The target is a START domain protein from Rhodobacterales, annotated as a relative of the coenzyme Q-binding protein COQ10.

Target sequence: MPTHSETRTLPYSAQQMYDLVADVGQYPKFLPWCSAARVKSTVPHDASFIMEADLVISFKVFRERFTSRVVLMPEDKKIDTEYLDGPFRYMKSNWAFKDVEGGCEVSFFVDFAFRNMILQQLIGVVFNEAMQRIVRAFEMRAKDLYASTAPS

Starting minibinder, 91 residues: ESYYAKKFKKNPSLEEMKEMVENPPETAEEMLAVVESMNVKQLMEVAKLIVKKWVEMEEKGDDGSPEGLRKQRRLQINFDVLQKKLYEAQQ

The two are predicted to dock like this:
């Protein structure tokens, strides 16, 4: 079952990277294979916000729609996602952003499995390359948004 | 008679499956003839090769050339056939 864990340091602040990832409605503008994203609600809950969002991922004949519950933790600079509805047996992810010397340390974890075993087998073939493309898309988006304010 | 049907009639090797993805059958009927005798493991292997090729082609970008467009269309047709066969084999 695919899991991916990655840590990178980027030349931006933790607040900048948190804001970028939290802005789920913008994902179709820059994420590969993300054809639609809709934030249905965002409500306060203690020191956090609970967001419900729909995403559509499209790649050739694959078109999958899923709904996620996103816990936005602005004080901790963390974003946790869990699966509500769609093609998964389970899906969860965690983001963490920490200010460090030279920028922001971005940590990302995802663990999922599809209910359909054909899909599960096929995604395993391209998973590492797909993750690399997604990570690079976030990096390029950050450059587009923040390059004039990057620490140096 | 179909070139692919004659070439890949029985128990294709991994290398023969890779060649098919590089020069894919033009029609669903040709693809069906190629995969008719394949077991679930072989069907899944070809499907994995097609998906891998699609990711590679998307990374390089579609230049709109007639050759590139024709290859993408053929792979789409072939994958539809494979997906149906895999679904039937899972029943």
């Amino acid at each position: 079952m695919p899991t991916h864990s990655e840590t990178r340091t980027l030349p931006y602040s933790a607040q900048q990277m948190y804001d970028l990832v939290a802005d789920v409605g913008q994902y179709p503008k820059f994420l590969p294979w993300c054809s639609a994203a809709r934030v249905k609600s965002t409500v306060p809950h203690d020191a956090s916000f609970i967001m419900e969002a729909d995403l559509v991922i499209s790649f050739k004949v694959f078109r999958e729609r899923f709904t996620s519950r996103v816990v936005l933790m602005p004080e901790d600079k963390k974003i946790d996602t869990e699966y509500l509805d769609g093609p998964f047996r389970y899906m969860k992810s965690n983001w963490a952003f920490k200010d460090v010397e030279g920028g922001c340390e971005v940590s990302f974890f995802v663990d999922f499995a599809f209910r359909n075993m054909i899909l599960q087998q096929l995604i395993g073939v391209v998973f590492n390359e797909a993750m690399q493309r997604i990570v690079r898309a976030f990096e390029m988006r950050a450059k587009d948004l923040y390059a004039s304010t990057a620490p140096s | 008679e179909s070139y692919y049907a004659k070439k890949f009639k029985k128990n294709p090797s991994l290398e023969e499956m890779k060649e098919m993805v590089e020069n894919p059958p033009e029609t669903a009927e040709e693809m069906l003839a190629v995969v008719e005798s394949m077991n679930v493991k072989q069907l899944m292997e070809v499907a994995k090769l097609i998906v891998k090729k699609w990711v590679e082609m998307e990374e390089k970008g579609d230049d709109g050339s007639p050759e590139g467009l024709r290859k993408q269309r053929r792979l789409q047709i072939n994958f539809d056939v494979l997906q149906k066969k895999l679904y039937e084999a899972q029943q």

The site on the target combined a helical stretch, bearing Ile118, Gln121, Leu122, Val125, Val126, Glu129 and Arg133, with the strand residues Phe59 and Phe62, the loop residues Lys60 and Val61 between them, and Trp33 from another loop. The starting binder faced it with its fourth and fifth helices.

All structures and outcomes here were computed, so each effect reflects a predicted interface and no measurement. Each design was made from the current lead and compared with it, beginning with the starting sequence.

## Design 1: V55P/F79L

The first design paired two replacements. Binder Val55, in helix 4, had touched target Phe59, Val126 and Glu129, with a backbone hydrogen bond to Arg133. Binder Phe79, in helix 5, had rested against target Val61, Phe62 and Leu122.

With V55P/F79L built in, the target was predicted to find the binder a far looser partner. No reliable bound arrangement emerged, and the pair was dropped. Proline can distort a helix and leucine offers less surface than phenylalanine, so either could have contributed.

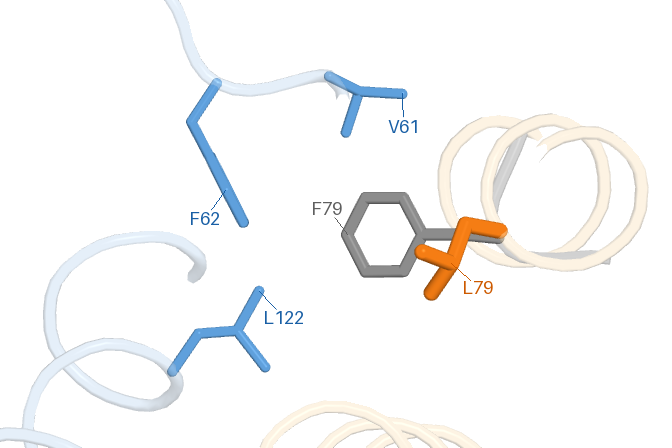
F79L, with the variant laid onto the earlier pose, showing the old side chain in gray, the new one in orange and target Val61, Phe62 and Leu122 in blue. In every panel, a dashed line is a polar contact in that particular model; the text goes by what most predictions agree on, which may be fewer bonds.

## Design 2: F79L

Here F79L stood alone, removing the ring that had lain against target Val61, Phe62 and Leu122.

This variant was expected to bind far more weakly than the current lead. Again the binder could not be placed with confidence, even with its Val55 intact. Leucine is also hydrophobic, so the patch probably depended on the size or flat shape of the ring. Phe79 stayed.

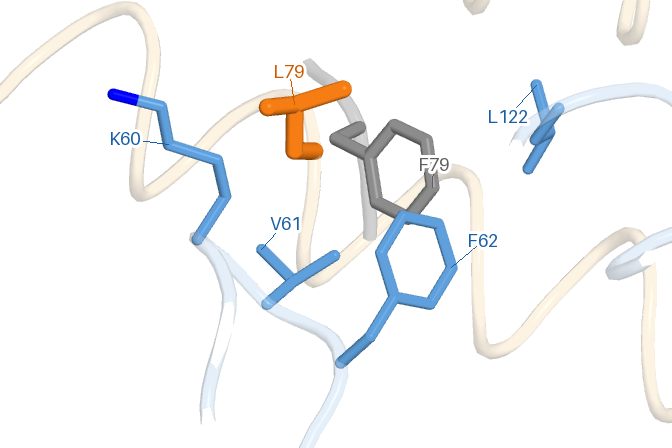
F79L beside target Lys60, Val61, Phe62 and Leu122.

## Design 3: V55F

V55F put an aromatic ring in place of the small, branched valine that had met target Phe59, Val126 and Glu129.

For binding to the target, the prediction was strongly favorable. Phe55 kept those contacts and the backbone hydrogen bond to target Arg133, while also packing against Trp33, Ala130 and Arg133 itself. Farther away, binder Gln90 came against target Ile118. The ring probably filled space between the target's helix and strand that valine had left open. This design became the current lead.

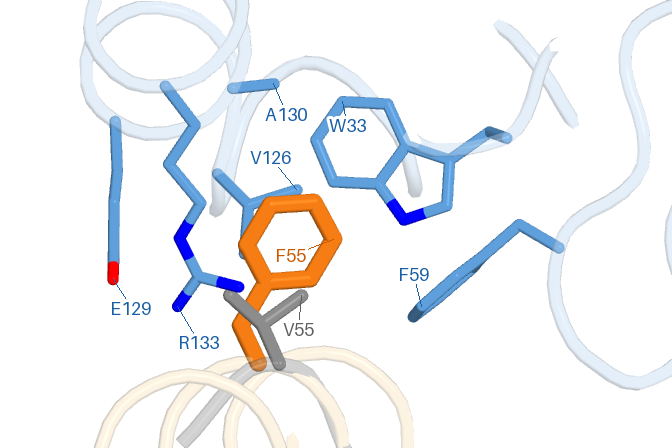
V55F among target Trp33, Phe59, Val126, Glu129, Ala130 and Arg133.

## Design 4: F55R

F55R substituted arginine for the ring that had sat among target Trp33, Phe59, Val126, Glu129, Ala130 and Arg133.

Its computed effect on binding was strongly negative, and the modelled complex was too uncertain for contacts to be read. Arginine might in principle pair with target Glu129, but it would also bring a positive charge into a largely nonpolar hollow beside Arg133, which may have been the greater cost. The lead kept Phe55.

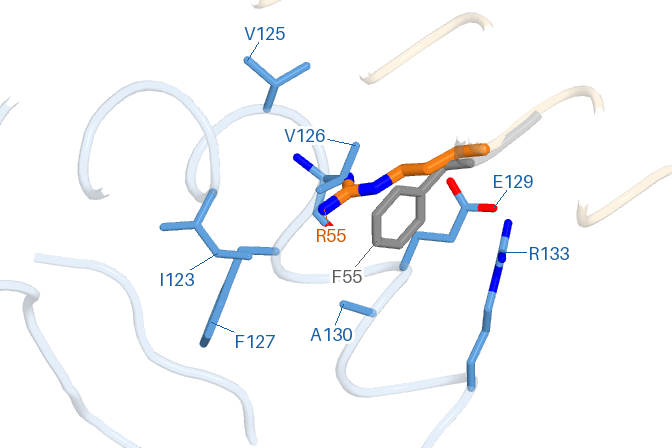
F55R laid onto the earlier pose, near target Val125, Val126, Glu129, Ala130 and Arg133.

## Design 5: M44N

Binder Met44, in helix 4, had stretched across target Ile118, Gln121 and Leu122. M44N made this side chain shorter and polar.

The sequence containing M44N was predicted to bind much more loosely. Asn44 formed a hydrogen bond with target Gln121 but gave up the methionine's packing. A hydrogen bond that competes with water often gains little, and this one apparently could not repay the lost nonpolar contact. Met44 was retained.

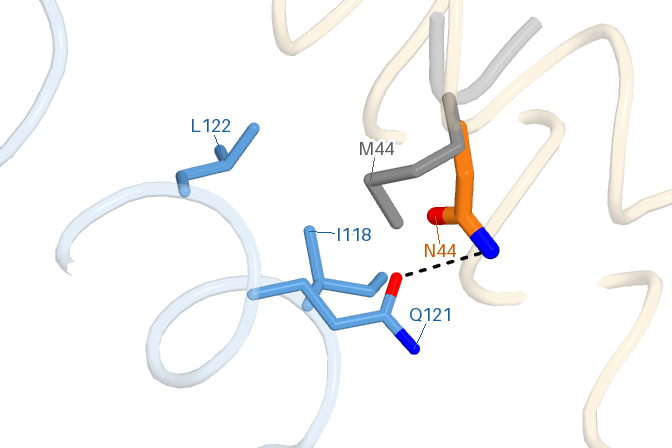
M44N opposite target Ile118, Gln121 and Leu122.

## Design 6: F55I/F79Y

Two binder rings were altered together: Phe55, which had reached from target Phe59 and Val126 to Trp33, Ala130 and Arg133, and Phe79, which had covered target Val61, Phe62 and Leu122.

When F55I/F79Y was introduced, the modelled complex was weaker. Ile55 touched only target Phe59, Val126 and Glu129, much as valine had. Tyr79 held target Val61 and Phe62 but lost Leu122, and binder Val51 parted from target Val126. Thinner packing was the likely cause, although the share due to each replacement could not be separated. Neither was carried forward.

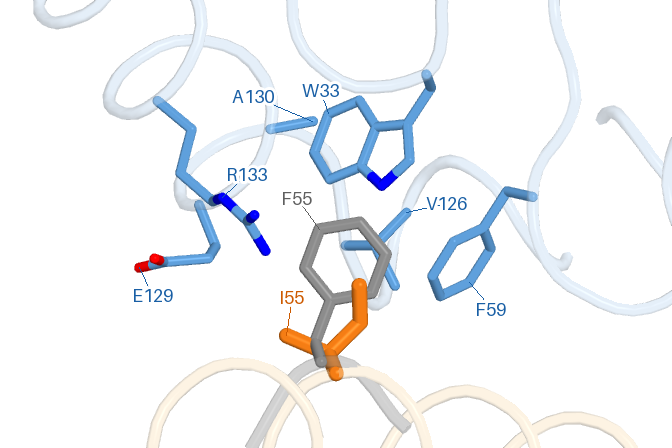
F55I with target Trp33, Phe59, Val126, Glu129, Ala130 and Arg133.

## Design 7: M44G

M44G removed the side chain that had lain along target Ile118, Gln121 and Leu122.

With glycine engineered in, the binder was predicted to be a much looser partner for the target. Gly44 made no lasting contact, and a new one between binder Glu58 and target Phe59 did not compensate. Glycine may also have loosened the helix, but lost packing was the simplest explanation shared with M44N. The current lead stood.

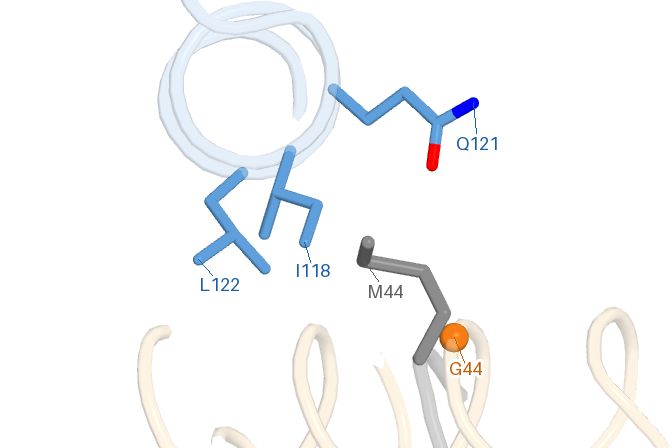
M44G facing target Ile118, Gln121 and Leu122.

## Design 8: A47I/F55N

A47I enlarged a helix 4 alanine that had only grazed target Leu122. F55N placed a small amide where the ring had spanned the space from target Trp33 and Phe59 to Val126 and Arg133.

The variant was expected to hold the target far more weakly than the current lead did, and it yielded no dependable pose. Losing the ring was a plausible cause, given the other results at position 55, but crowding by Ile47 could not be excluded. Both replacements were discarded.

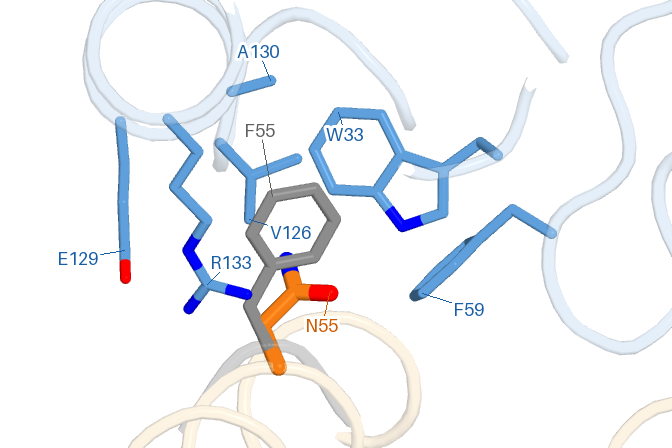
F55N laid onto the earlier pose, among target Trp33, Phe59, Val126, Glu129, Ala130 and Arg133.

## Design 9: F79L alongside Phe55

F79L was now made in a binder carrying Phe55. As before, Phe79 had contacted target Val61, Phe62 and Leu122.

The computed verdict was unfavorable. Leu79 merely brushed target Val61. Binder Val51 gained contact with target Val125, while binder Glu58 lost its salt bridge to target Arg133. The penalty was smaller than in the starting sequence, perhaps because Phe55 helped hold the complex together, but leucine again seemed unable to cover this patch. Phe79 remained.

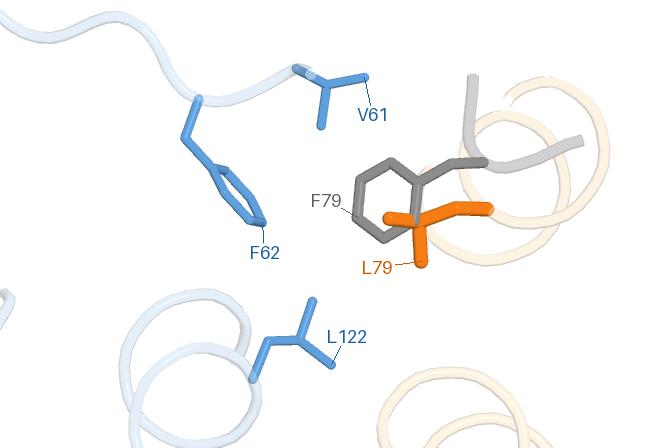
F79L next to target Val61, Phe62 and Leu122.

## Design 10: F55E

F55E put a negative charge where the binder's ring had met target Trp33, Phe59, Val126, Glu129, Ala130 and Arg133.

The predicted effect on binding was sharply negative, with no trustworthy placement of the binder. Glutamate thus fared like arginine, although the target offered a possible charged partner for each. This suggested that the hollow chiefly rewarded nonpolar bulk, and that stripping water from either charge cost too much. The lead was unchanged.

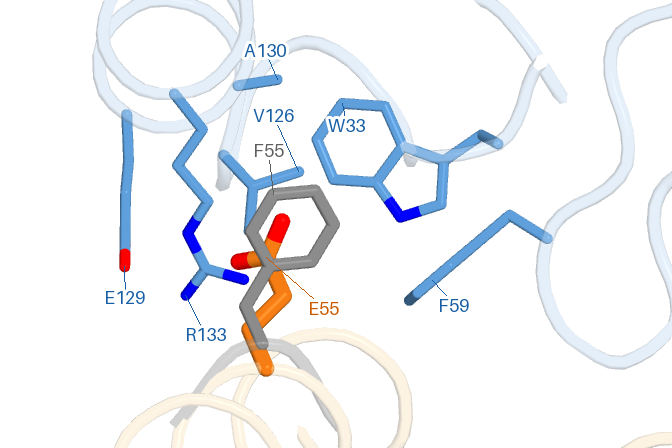
F55E laid onto the earlier pose, with target Trp33, Phe59, Val126, Glu129, Ala130 and Arg133.

## Design 11: D80R

Binder Asp80, in helix 5, had made only glancing contact with target Val61. D80R lengthened the side chain and reversed its charge.

The sequence containing D80R was modelled as binding more tightly. Arg80 packed against target Val61, with no salt bridge seen. Arginine has a run of methylene groups beneath its charged tip, and these may have covered the valine as the short aspartate could not. This design, carrying V55F/D80R, became the current lead.

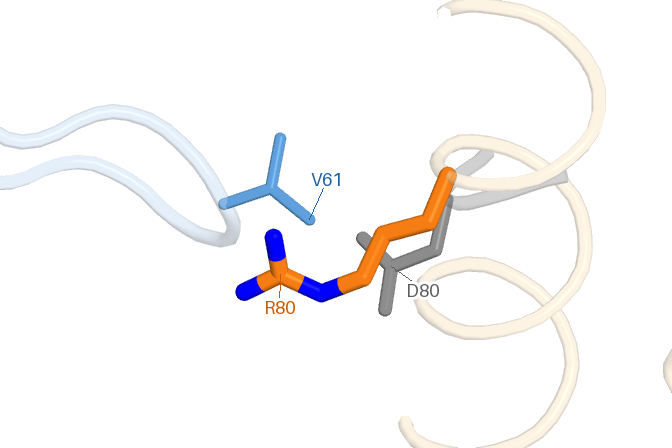
D80R beside target Val61.

## Design 12: E58K

E58K reversed a charge in helix 4. Binder Glu58 had formed salt bridges with target Lys60 and Arg133, made a hydrogen bond to Trp33 and leaned on Phe59.

Once E58K was introduced, the predicted complex was far weaker, and its geometry could not be settled. Lysine could preserve neither salt bridge and would sit between two positive target side chains, so repulsion probably replaced attraction. Glu58 was kept.

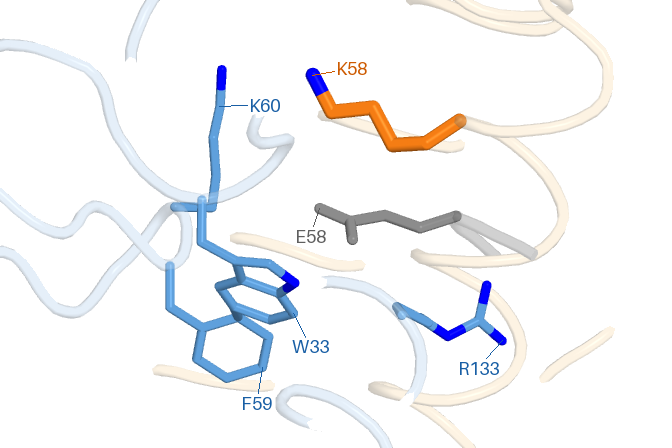
E58K with target Trp33, Phe59, Lys60 and Arg133.

## Design 13: Q72D/Q83L

Two glutamines in binder helix 5 were replaced. Gln72 had rested on target Lys60, and Gln83 had lightly touched target Val61 and Phe62.

With Q72D/Q83L in place, the target was expected to find the binder a tighter partner. Asp72 stayed against target Lys60 and added a salt bridge, while Leu83 settled onto target Phe62. Binder Tyr87 gained contact with target Ile118, and binder Trp54 lost contact with target Val61. Both new side chains seemed to suit their neighbors, by charge in one case and hydrophobicity in the other, but neither was tested alone. The pair joined the current lead.

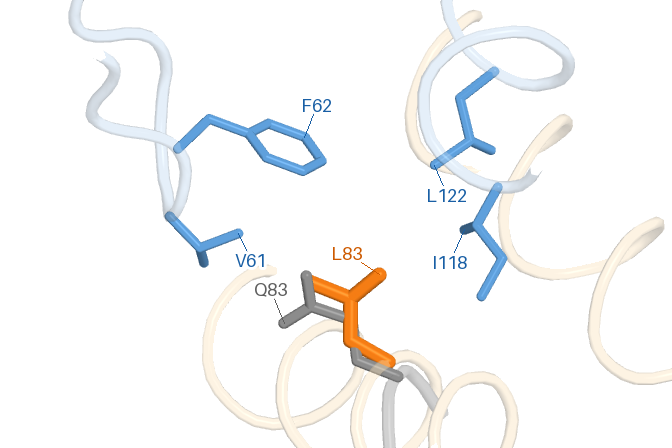
Q83L near target Val61, Phe62, Ile118 and Leu122.

## Design 14: W54E/Q90S

W54E exchanged a helix 4 tryptophan, which had lain against target Phe59 and Lys60, for an acid. Q90S shortened a helix 5 residue that had reached target Ile118.

Compared with the current lead, this variant was predicted to bind more weakly. Glu54 kept both neighbors and formed a salt bridge with target Lys60, but Ser90 scarcely reached Ile118. Binder Glu58 lost its bridge to target Arg133, and binder Lys48 and Asp72 stopped packing against target Gln121 and Lys60, respectively. In exchange, binder Glu58 touched target Phe59 and binder Glu59 touched target Arg133. The new bridge apparently did not offset the smaller side chains and disturbed contacts, and the pair was set aside without either being singled out.

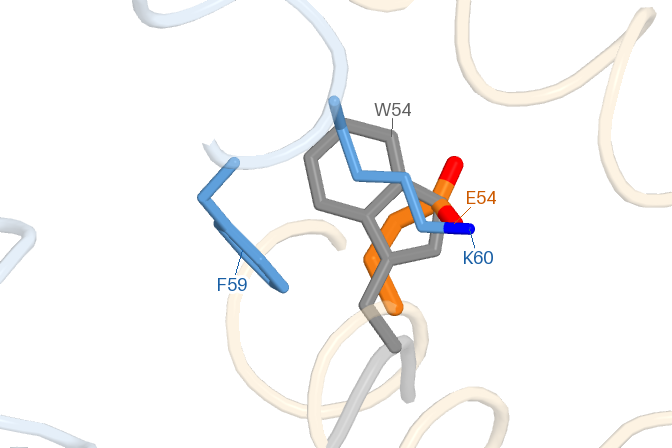
W54E beside target Phe59 and Lys60.

## Design 15: K48V/R80I

Two long, positive binder side chains became branched, nonpolar ones. Lys48 had run along target Gln121 and Val125, and Arg80 had covered target Val61.

For binding, K48V/R80I was computed to be unfavorable. Val48 kept target Val125 but lost Gln121, while Ile80 still touched Val61. Shorter reach, lost charge or the lower helix preference of beta-branched residues could each have mattered, and the contacts did not decide among them. Lys48 and Arg80 stayed.

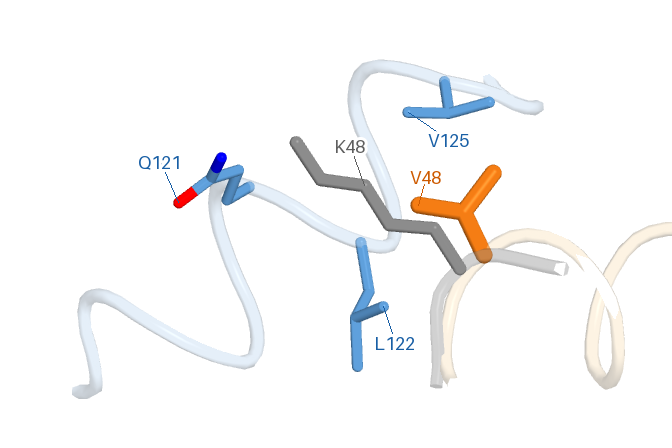
K48V opposite target Gln121, Leu122 and Val125.

## Design 16: Q76H

Q76H placed a histidine in helix 5, where binder Gln76 had touched target Lys60 and Val61.

The predicted effect on binding was roughly neutral. His76 kept both contacts, although binder Asp72 no longer packed against target Lys60. Either polar side chain seemed able to serve here, and with no clear gain the lead retained Gln76.

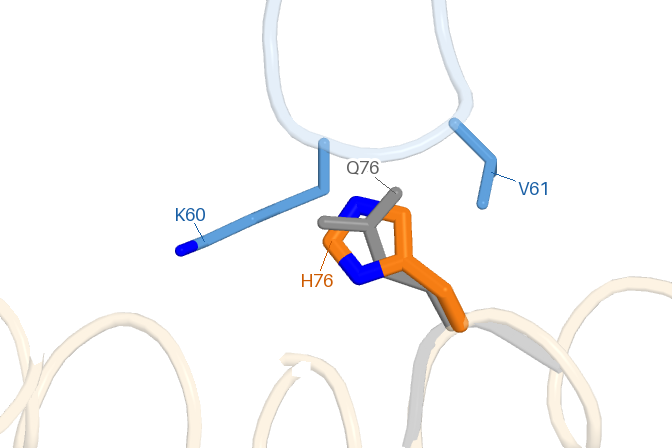
Q76H beside target Lys60 and Val61.

## The resulting binder and what the target favored

The best of the series was design 13, which carried V55F/Q72D/D80R/Q83L. It had a confidently modelled interface and was predicted to bind far better than the starting sequence.

Final sequence: ESYYAKKFKKNPSLEEMKEMVENPPETAEEMLAVVESMNVKQLMEVAKLIVKKWFEMEEKGDDGSPEGLRKDRRLQINFRVLLKKLYEAQQ

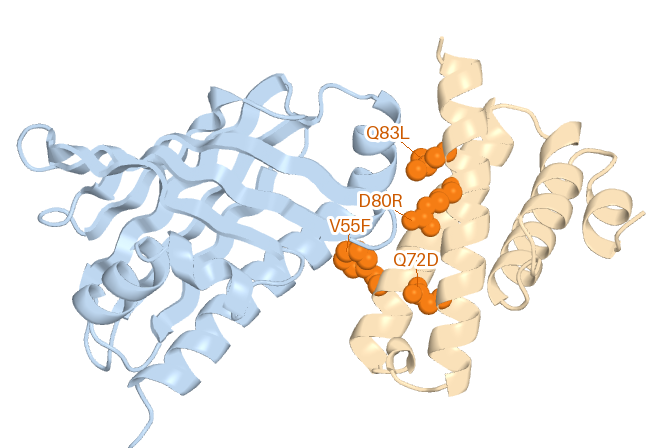
The whole final complex, with the target in pale blue, the binder in pale orange and the side chains of V55F/Q72D/D80R/Q83L as orange spheres.

The predictions favored a binder built around large nonpolar side chains: phenylalanine at 55 between target Trp33, Phe59 and the helix bearing Val126; phenylalanine at 79 over target Val61, Phe62 and Leu122; and methionine at 44 along target Ile118 and Leu122. Beside these, they favored an acid at binder position 58, facing target Lys60 and Arg133, and arginine at 80, reaching target Val61. Aspartate at 72 and leucine at 83, against target Lys60 and Phe62, were favored as a pair. Binder position 76 accepted glutamine or histidine, while the case for keeping Lys48, Trp54 and Gln90 rested only on paired replacements.

The changes to avoid, by these predictions, were a charge of either sign at binder position 55, leucine in place of the ring at 79, a short polar or absent side chain at 44, and a positive charge at 58. Designs that gained a hydrogen bond or salt bridge while giving up a large nonpolar side chain were predicted to bind less well.